Q: What are the two sequences?

A: The target is RNA polymerase subunit sigma-70 from Haloferax, possibly a single domain of it: MDSNIITEVYALPERLGLPYAFTRIDAVYIWTLGGYQVARNPDDYPIFVAVLESDVSSWQSFFEEYHIPSAFERQPETEVEGPLQVVLEPRPNLSTTTVEGHPVITLQETLEYARENSCHFGSAIPVLQEQYDATEE

The starting design is an 83-residue minibinder: LSKSKREKLKSFLKIAREVNERFDELLKEKGVSKEQAYELNEKFFSMQYDFYKNKFDKYTDREEVIAVLDKMMLKMIEEYLKQ

This is the structural model for those sequences.
């Protein structure tokens, strides 16, 4: 999958004008400035977006308009047409920050995610901790 | 963490991103399974971070760093494919 397409998809959620934050794999990717990418590949590329519970229907319609499959859990590659899917994570509230122009979950939450998923993200933890120390200044 | 250390990490991570994008494409071209690609990505990042901690300070040219990381990438893929 072309890196320009990924860049365009990362820019897409902003167009709806509703609160959101990149989460899970995308949070690790964004907080490492794109340096750490695992657990997906060009042919099987989920994008994880935390949204408000009250906005779920709006987000579903939005991605449907752009022909990007969306669901609440990552779907098997065989059930998704094309390389892209959006995984919506509904939340009662959002605690976000901005890294390189992208709204993203906090570094603390990103560290928690990496620790819970250390089989894929263990090597990212030292880098995230170094970023965490810098942010706390 | 000093501003110099913070800027150094940022510089490295942006270089790593460029190399990792090529790594992902190369793994796909070589037909590496999804499970193995995930494992190789983890290992490669660990090697990149070791380079950052131990050797990155010795380089002043961005392109030299990219060349070193590209060599590590190609060697890792070559060794995997021999198995």
């Amino acid at each position: 999958m072309d890196s320009n397409i990924i860049t365009e998809v990362y820019a897409l959620p902003e167009r709806l004008g509703l609160p959101y934050a990149f989460t899970r794999i995308d949070a690790v990717y964004i907080w490492t400035l794109g340096g750490y990418q695992v657990a997906r590949n060009p042919d099987d590329y989920p994008i994880f977006v935390a949204v408000l519970e009250s906005d779920v229907s709006s987000w579903q319609s939005f991605f449907e308009e752009y022909h990007i499959p969306s669901a609440f859990e990552r779907q098997p590659e065989t059930e998704v047409e094309g390389p892209l899917q959006v995984v919506l994570e509904p939340r009662p509230n959002l605690s976000t920050t901005t890294v390189e122009g992208h709204p993203v979950i906090t570094l603390q939450e990103t560290l928690e995610y990496a620790r819970e998923n250390s089989c894929h993200f263990g090597s990212a933890i030292p880098v995230l901790q170094e970023q965490y120390d810098a942010t706390e200044e | 963490l000093s501003k110099s250390k913070r800027e150094k990490l940022k510089s490295f991570l942006k270089i790593a991103r460029e190399v990792n994008e090529r790594f992902d494409e190369l793994l796909k071209e070589k037909g590496v399974s999804k499970e193995q690609a995930y494992e190789l990505n983890e290992k490669f990042f660990s090697m990149q971070y070791d380079f950052y901690k131990n050797k990155f300070d010795k380089y002043t040219d961005r392109e030299e760093v990219i060349a070193v990381l590209d060599k590590m990438m190609l060697k890792m893929i070559e060794e995997y494919l021999k198995q």

Q: Where does the binder sit?

A: Its first two helices cover the target's stretch from T32 to R40 and a helical surface from H120 to A134. Helix 1 sets L13 against target T32, L33 and V127, while helix 2 contributes Y38, E42, F45, Y49 and Y52. All structures and outcomes here are predictions, with no measured affinity behind them. Each substitution is in the binder, and each variant is compared with the reference, the best design up to that point.

Q: What does F45I do?

A: It ranks far worse. In the reference, F45 rests on target G35, Y36, S123 and V127, whereas the variant has no reliable pose. Isoleucine is also hydrophobic, but shorter and branched near the backbone, so it probably cannot cover the same surface as the flat ring.

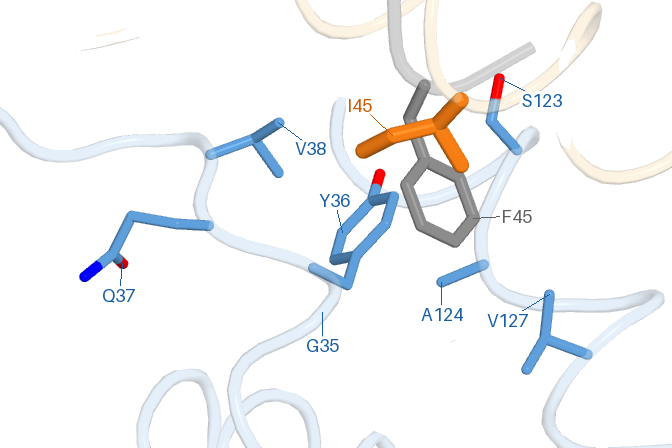
F45I near target G35, Y36, S123 and V127, with the old side chain gray, the new one orange and target residues blue. The close-ups each come from a single predicted structure, whose polar contacts are dashed; the text counts only contacts that most of the models share.

Q: And K14P+Y49R?

A: That also ranks far worse, with no dependable placement. K14 only grazes the target, but proline there could disrupt helix 1. Y49 lies against target P126 and V127 and hydrogen-bonds to E130, and arginine gives up its ring. Either substitution could be responsible.

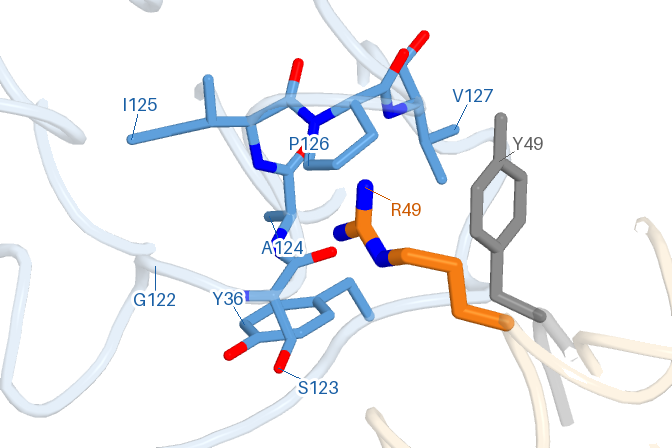
Y49R laid onto the reference pose, near target P126 and V127.

Q: How does R6L+L13D fare?

A: It ranks far worse, and its pose is uncertain. Leucine cannot make R6's salt bridge to target E137, and aspartate brings a charge to where L13 meets target T32, L33 and V127. Burying that charge is a likely cost, though the pair does not isolate it.

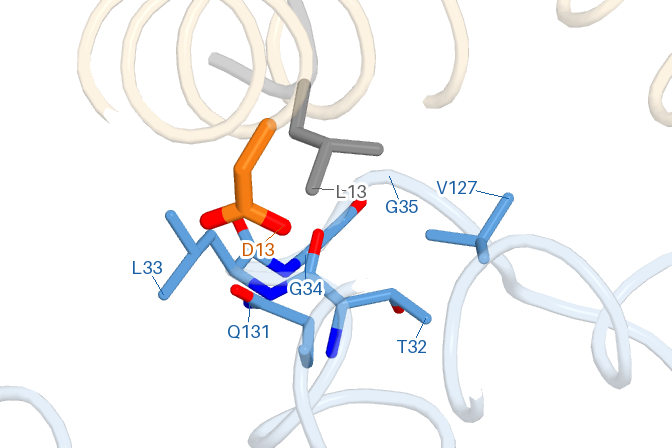
L13D laid onto the reference pose, near target T32, L33 and V127.

Q: What about Y38V+S46T?

A: The variant ranks worse and cannot be placed with confidence. Y38 reaches target A39, R40 and H120, while S46 just brushes S123. Both new residues branch near the backbone, which helices tend to disfavor, and valine has less reach, but the cause is unresolved.

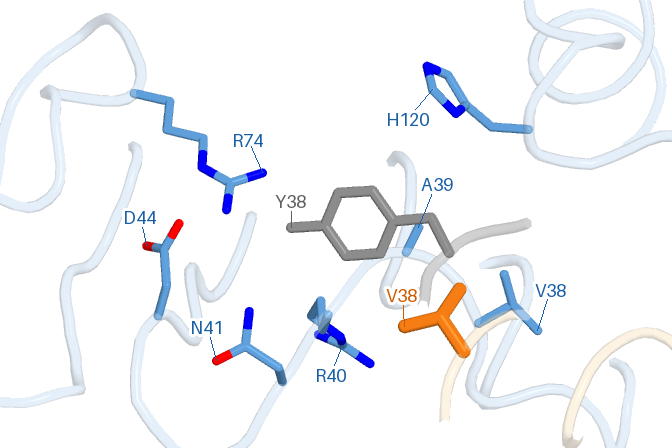
Y38V near target A39, R40 and H120.

Q: What happens with R17K+S46K?

A: This pair ranks better and becomes the reference. K17 keeps arginine's contact with target G34 and adds a backbone hydrogen bond with Q37. K46 leans on target S123, which serine hardly reaches, and binder R6 gains a hydrogen bond to the target's A134 backbone. Both substitutions may contribute.

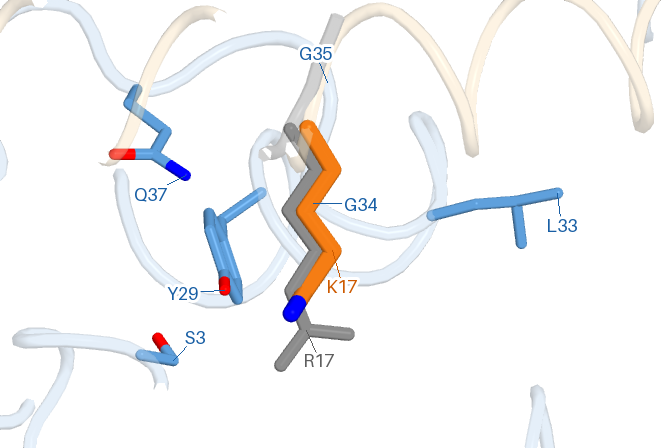
R17K near target G34 and Q37.

Q: And K17R+K82A?

A: It ranks worse. Arginine still meets target G34, but the hydrogen bonds from position 17 to target Q37 and from R6 to target A134 disappear. Position 82, in helix 3, has no lasting target contact with either side chain. That points toward position 17, although an indirect effect of K82A remains possible.

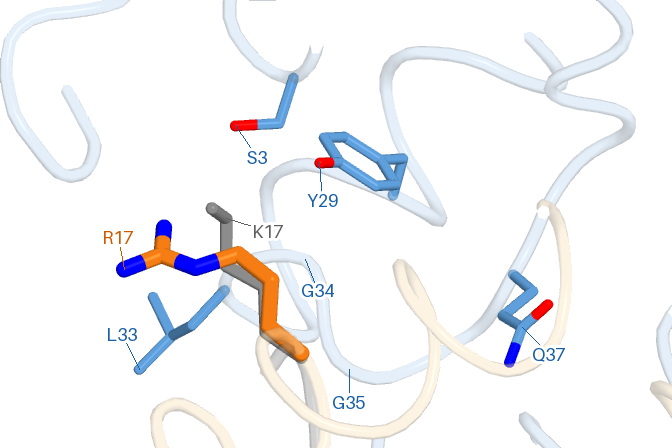
K17R near target G34 and Q37.

Q: What does N41T give?

A: A variant that ranks far worse. N41 in helix 2 sits against target V38, whereas threonine only skims Q37 and V38. Binder K10 also loses its salt bridge to target E100, K17 its bond with Q37, and Y49 its bond to E130. Such scattered losses suggest that asparagine helps seat both helices.

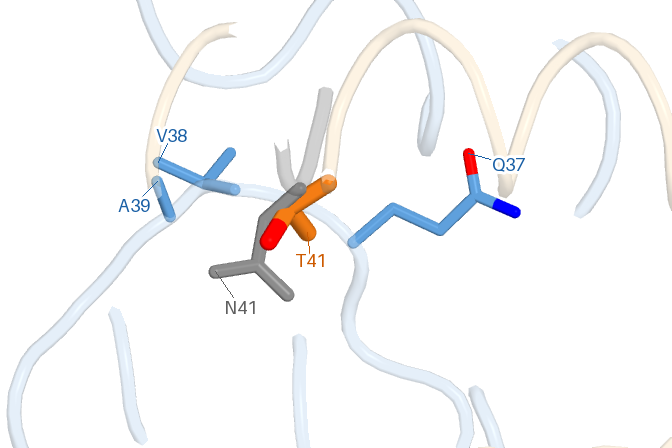
N41T near target Q37, V38 and A39.

Q: How about L13H+F45R?

A: No convincing pose emerges, and it ranks far worse. L13 and F45 both contact target V127, and these substitutions make one polar and the other charged. Losing that hydrophobic cover plausibly explains the result, though their shares cannot be separated.

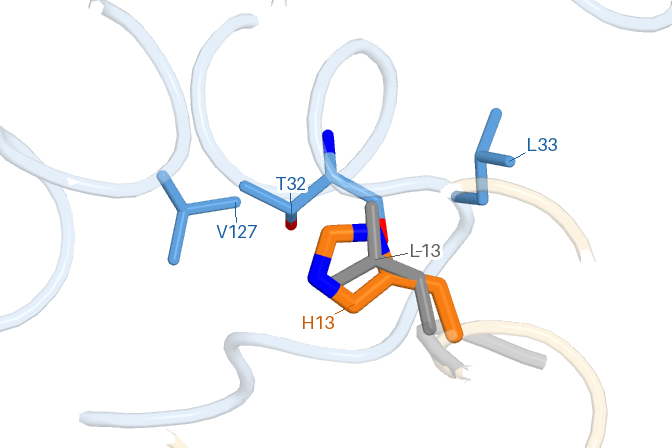
L13H laid onto the reference pose, near target T32, L33 and V127.

Q: Where does E21H+E42Q land?

A: It ranks worse. Position 21 is marginal to the interface before and after. E42, however, hydrogen-bonds to target Y36 and S123 and to the backbone of G122 and S123, while glutamine keeps only glancing contacts. K17's bond with target Q37 goes too. A carboxylate suits the exposed backbone NH groups at the start of a helix, making E42Q the likelier cause.

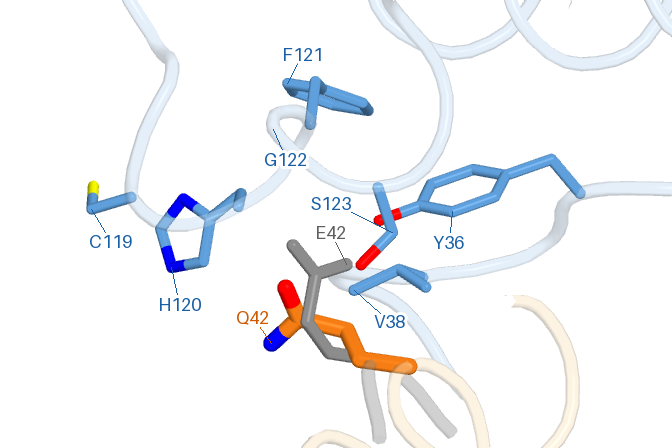
E42Q near target Y36, G122 and S123.

Q: And A16G?

A: A16G ranks worse. Both residues make only faint contact with target G35, so local packing explains little. Other contacts rearrange: binder R6 trades its bond to target A134 for a salt bridge with D133, and K17 loses its bond with Q37. Glycine's flexibility may loosen helix 1.

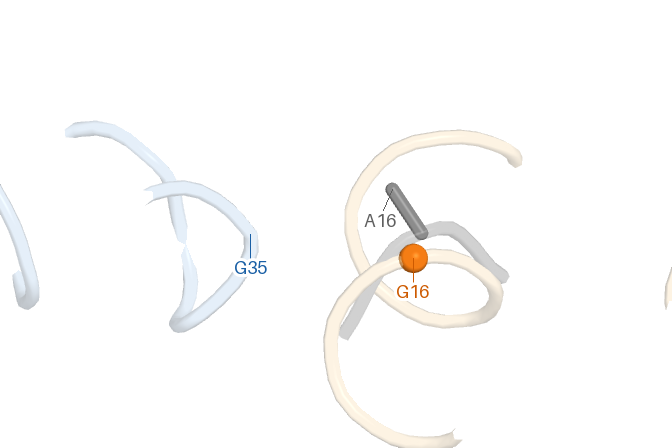
A16G beside target G35.

Q: What comes of R6K+K17R?

A: It ranks about the same, so the reference stays. K6 drops arginine's bond to target A134, R17 lacks the bond with Q37, and K10 loses its salt bridge to E100, while binder K28 gains contact with target D43. Since K17R appears here without a clear penalty, any advantage of lysine seems to depend on context.

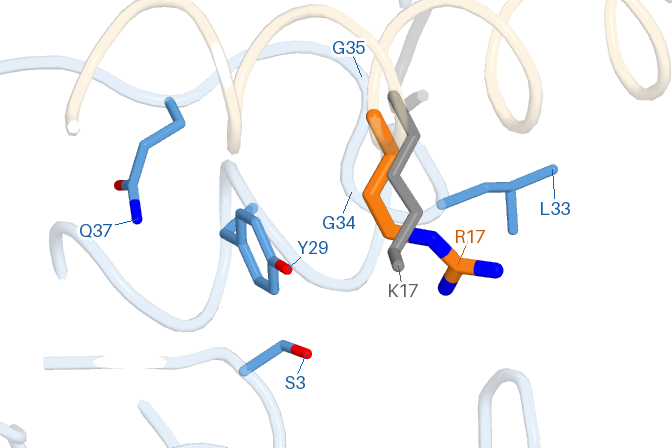
K17R near target G34 and Q37.

Q: What about K17E?

A: This one ranks far worse and yields no trustworthy pose. K17 lies against target G34 and bonds with Q37. Lysine and arginine are both accommodated, so the negative charge is the probable problem, perhaps because it faces backbone carbonyls on a generally acidic target.

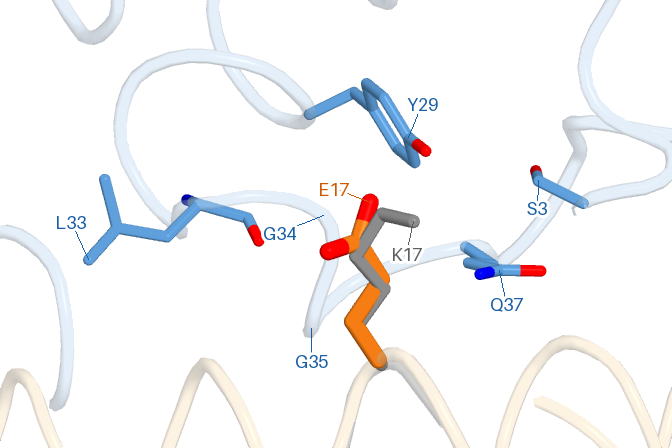
K17E laid onto the reference pose, near target G34 and Q37.

Q: How does D24F do?

A: It ranks better and is carried forward. Aspartate scarcely reaches target Q37, whereas phenylalanine spreads across Q37, V38 and A39. Binder E25 also picks up a hydrogen bond to the target's M1 backbone. The ring probably helps by covering loop surface that the short, charged side chain leaves open.

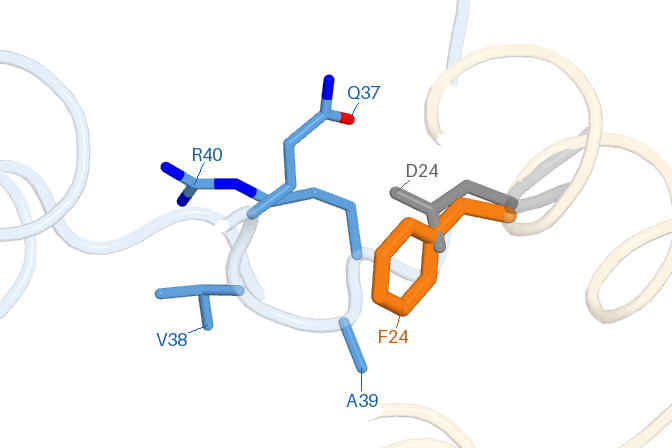
D24F near target Q37, V38 and A39.

Q: And R6F+L13Q?

A: The variant ranks far worse, and the binder shifts. F6 meets target L33 and E100 in place of arginine's bond to A134. Q13 hydrogen-bonds to the target's T32 backbone and touches L33 and G35, but loses leucine's contact with V127. Each polar replacement of L13 accompanies a large drop, which suggests a hydrophobic requirement, though each comes with a second substitution.

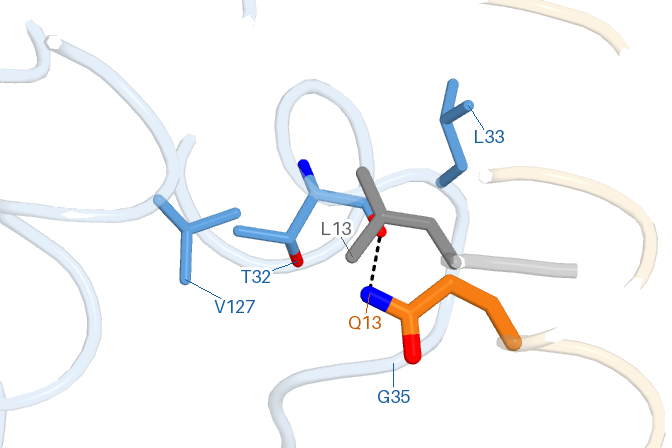
L13Q near target T32, L33, G35 and V127.

Q: What is the result of R6K+Y49F?

A: The ranking is essentially unchanged, and neither is kept. F49 stays on target P126 and V127 and touches E130, but has no hydroxyl to bond with it. Binder Y52 loses its bond to E130 as well, and K6 only grazes target A134. The ring seems to do most of the work at position 49 here.

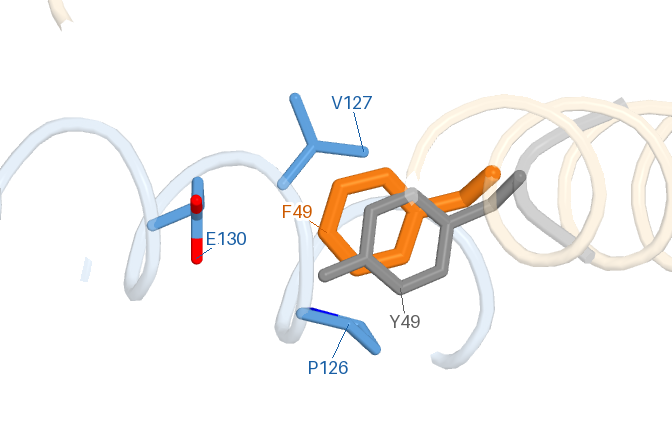
Y49F near target P126, V127 and E130.

Q: And K14R?

A: It ranks level with the reference, which stays. Arginine preserves lysine's salt bridge to target E100 and adds contact with L33, while binder F24 loses contact with target V38 and E25 its bond to M1. Either positive side chain appears to serve.

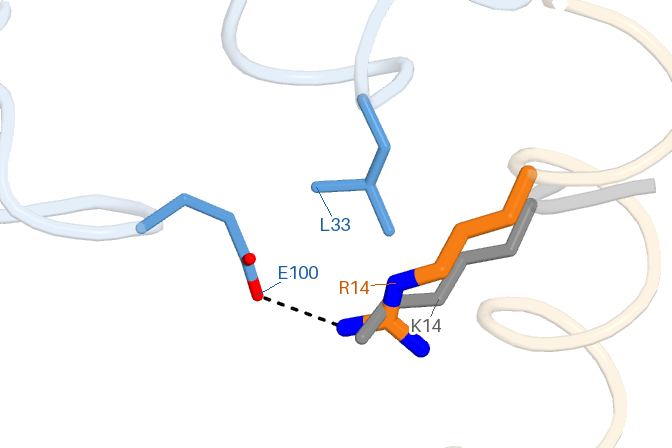
K14R near target L33 and E100.

Q: How does K34P+Y38N fare?

A: It ranks better, making it the new reference. K34 forms a salt bridge with target D44 but also sits near the like charge of R74; proline removes both interactions and rests on target A39. Proline is often tolerated near the start of a helix, as here. N38 gives up tyrosine's contact with target H120, keeps V38 and A39, and hydrogen-bonds to the A39 backbone. A closer fit to this loop may explain the gain, but neither substitution is tested alone.

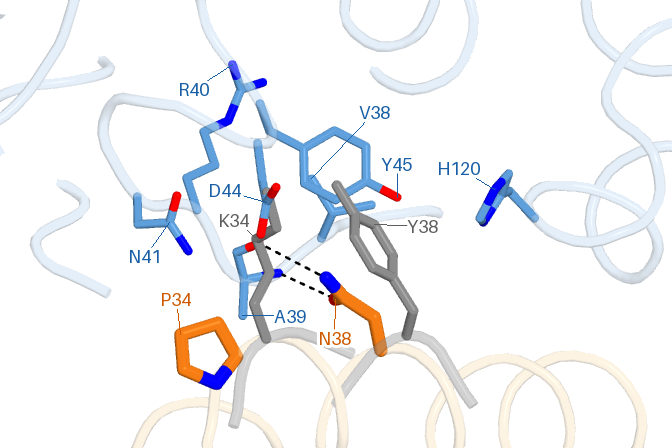
K34P+Y38N near target V38, A39, D44 and H120.

Q: What about A16F+Y49F?

A: Together they rank worse. F16 presses on target G35, which alanine hardly touches. F49 keeps its packing, but again neither it nor Y52 hydrogen-bonds to target E130, and binder E42 loses packing against target Y36. Y49F is tolerated in the earlier pairing, so crowding by F16 is a reasonable suspicion, though the reference has since changed.

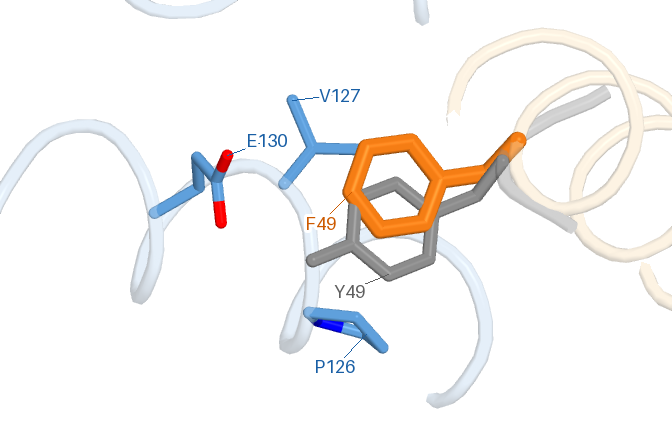
Y49F near target P126, V127 and E130.

Q: And R6K+Q36E?

A: The ranking holds about steady, so the reference stands. R6 only brushes target A134 and T135, and lysine makes no persistent contact. Binder position 36 makes none as glutamine or glutamate. A salt bridge appears between binder K53 and target E130, without evident benefit.

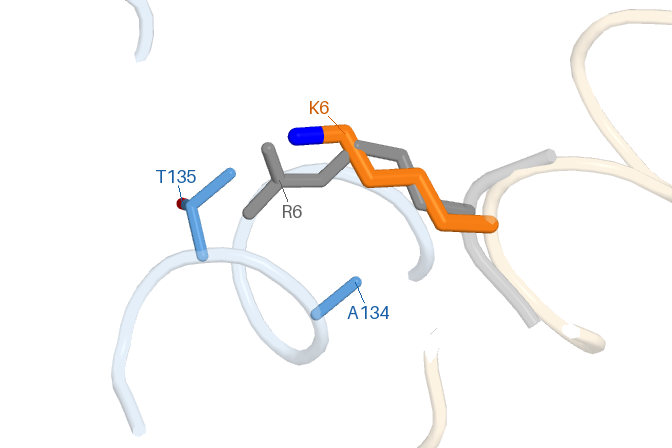
R6K near target A134 and T135.

Q: Which design is best overall?

A: The one carrying R17K+D24F+K34P+Y38N+S46K, which ranks far better than the start and has a confidently predicted interface: LSKSKREKLKSFLKIAKEVNERFFELLKEKGVSPEQANELNEKFFKMQYDFYKNKFDKYTDREEVIAVLDKMMLKMIEEYLKQ

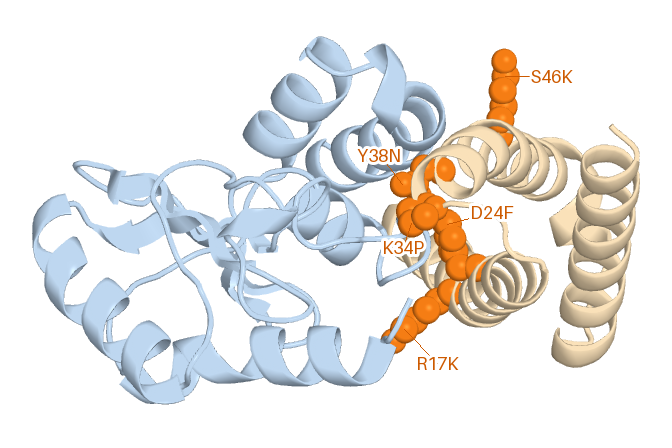
The final complex, with the target pale blue, the binder pale orange and side chains that differ from the start as orange spheres.

Q: What does this target want from a binder?

A: The predictions favor a hydrophobic center around target V127, with leucine at binder position 13, phenylalanine at 45 and an aromatic ring at 49. Along the target loop from Q37 to A39, they favor phenylalanine at 24, asparagine at 41, and proline at 34 paired with asparagine at 38.

Around that center, the preferred arrangement has E42 bonding to target G122 and S123, Y49 and Y52 bonding to target E130, and K10 and a positive residue at 14 facing target E100. Position 17 also suits a positive side chain, with lysine favored alongside K46. Alanine fares best of the residues tried at 16, while position 6 accepts arginine or lysine.

The clearest things to avoid are isoleucine at 45, threonine at 41, glutamate at 17 and glycine at 16. With less certainty, because they come in paired substitutions, the predictions also disfavor polar residues at 13, arginine at 45 or 49, proline at 14, a bulky ring at 16 and loss of the charge at 42.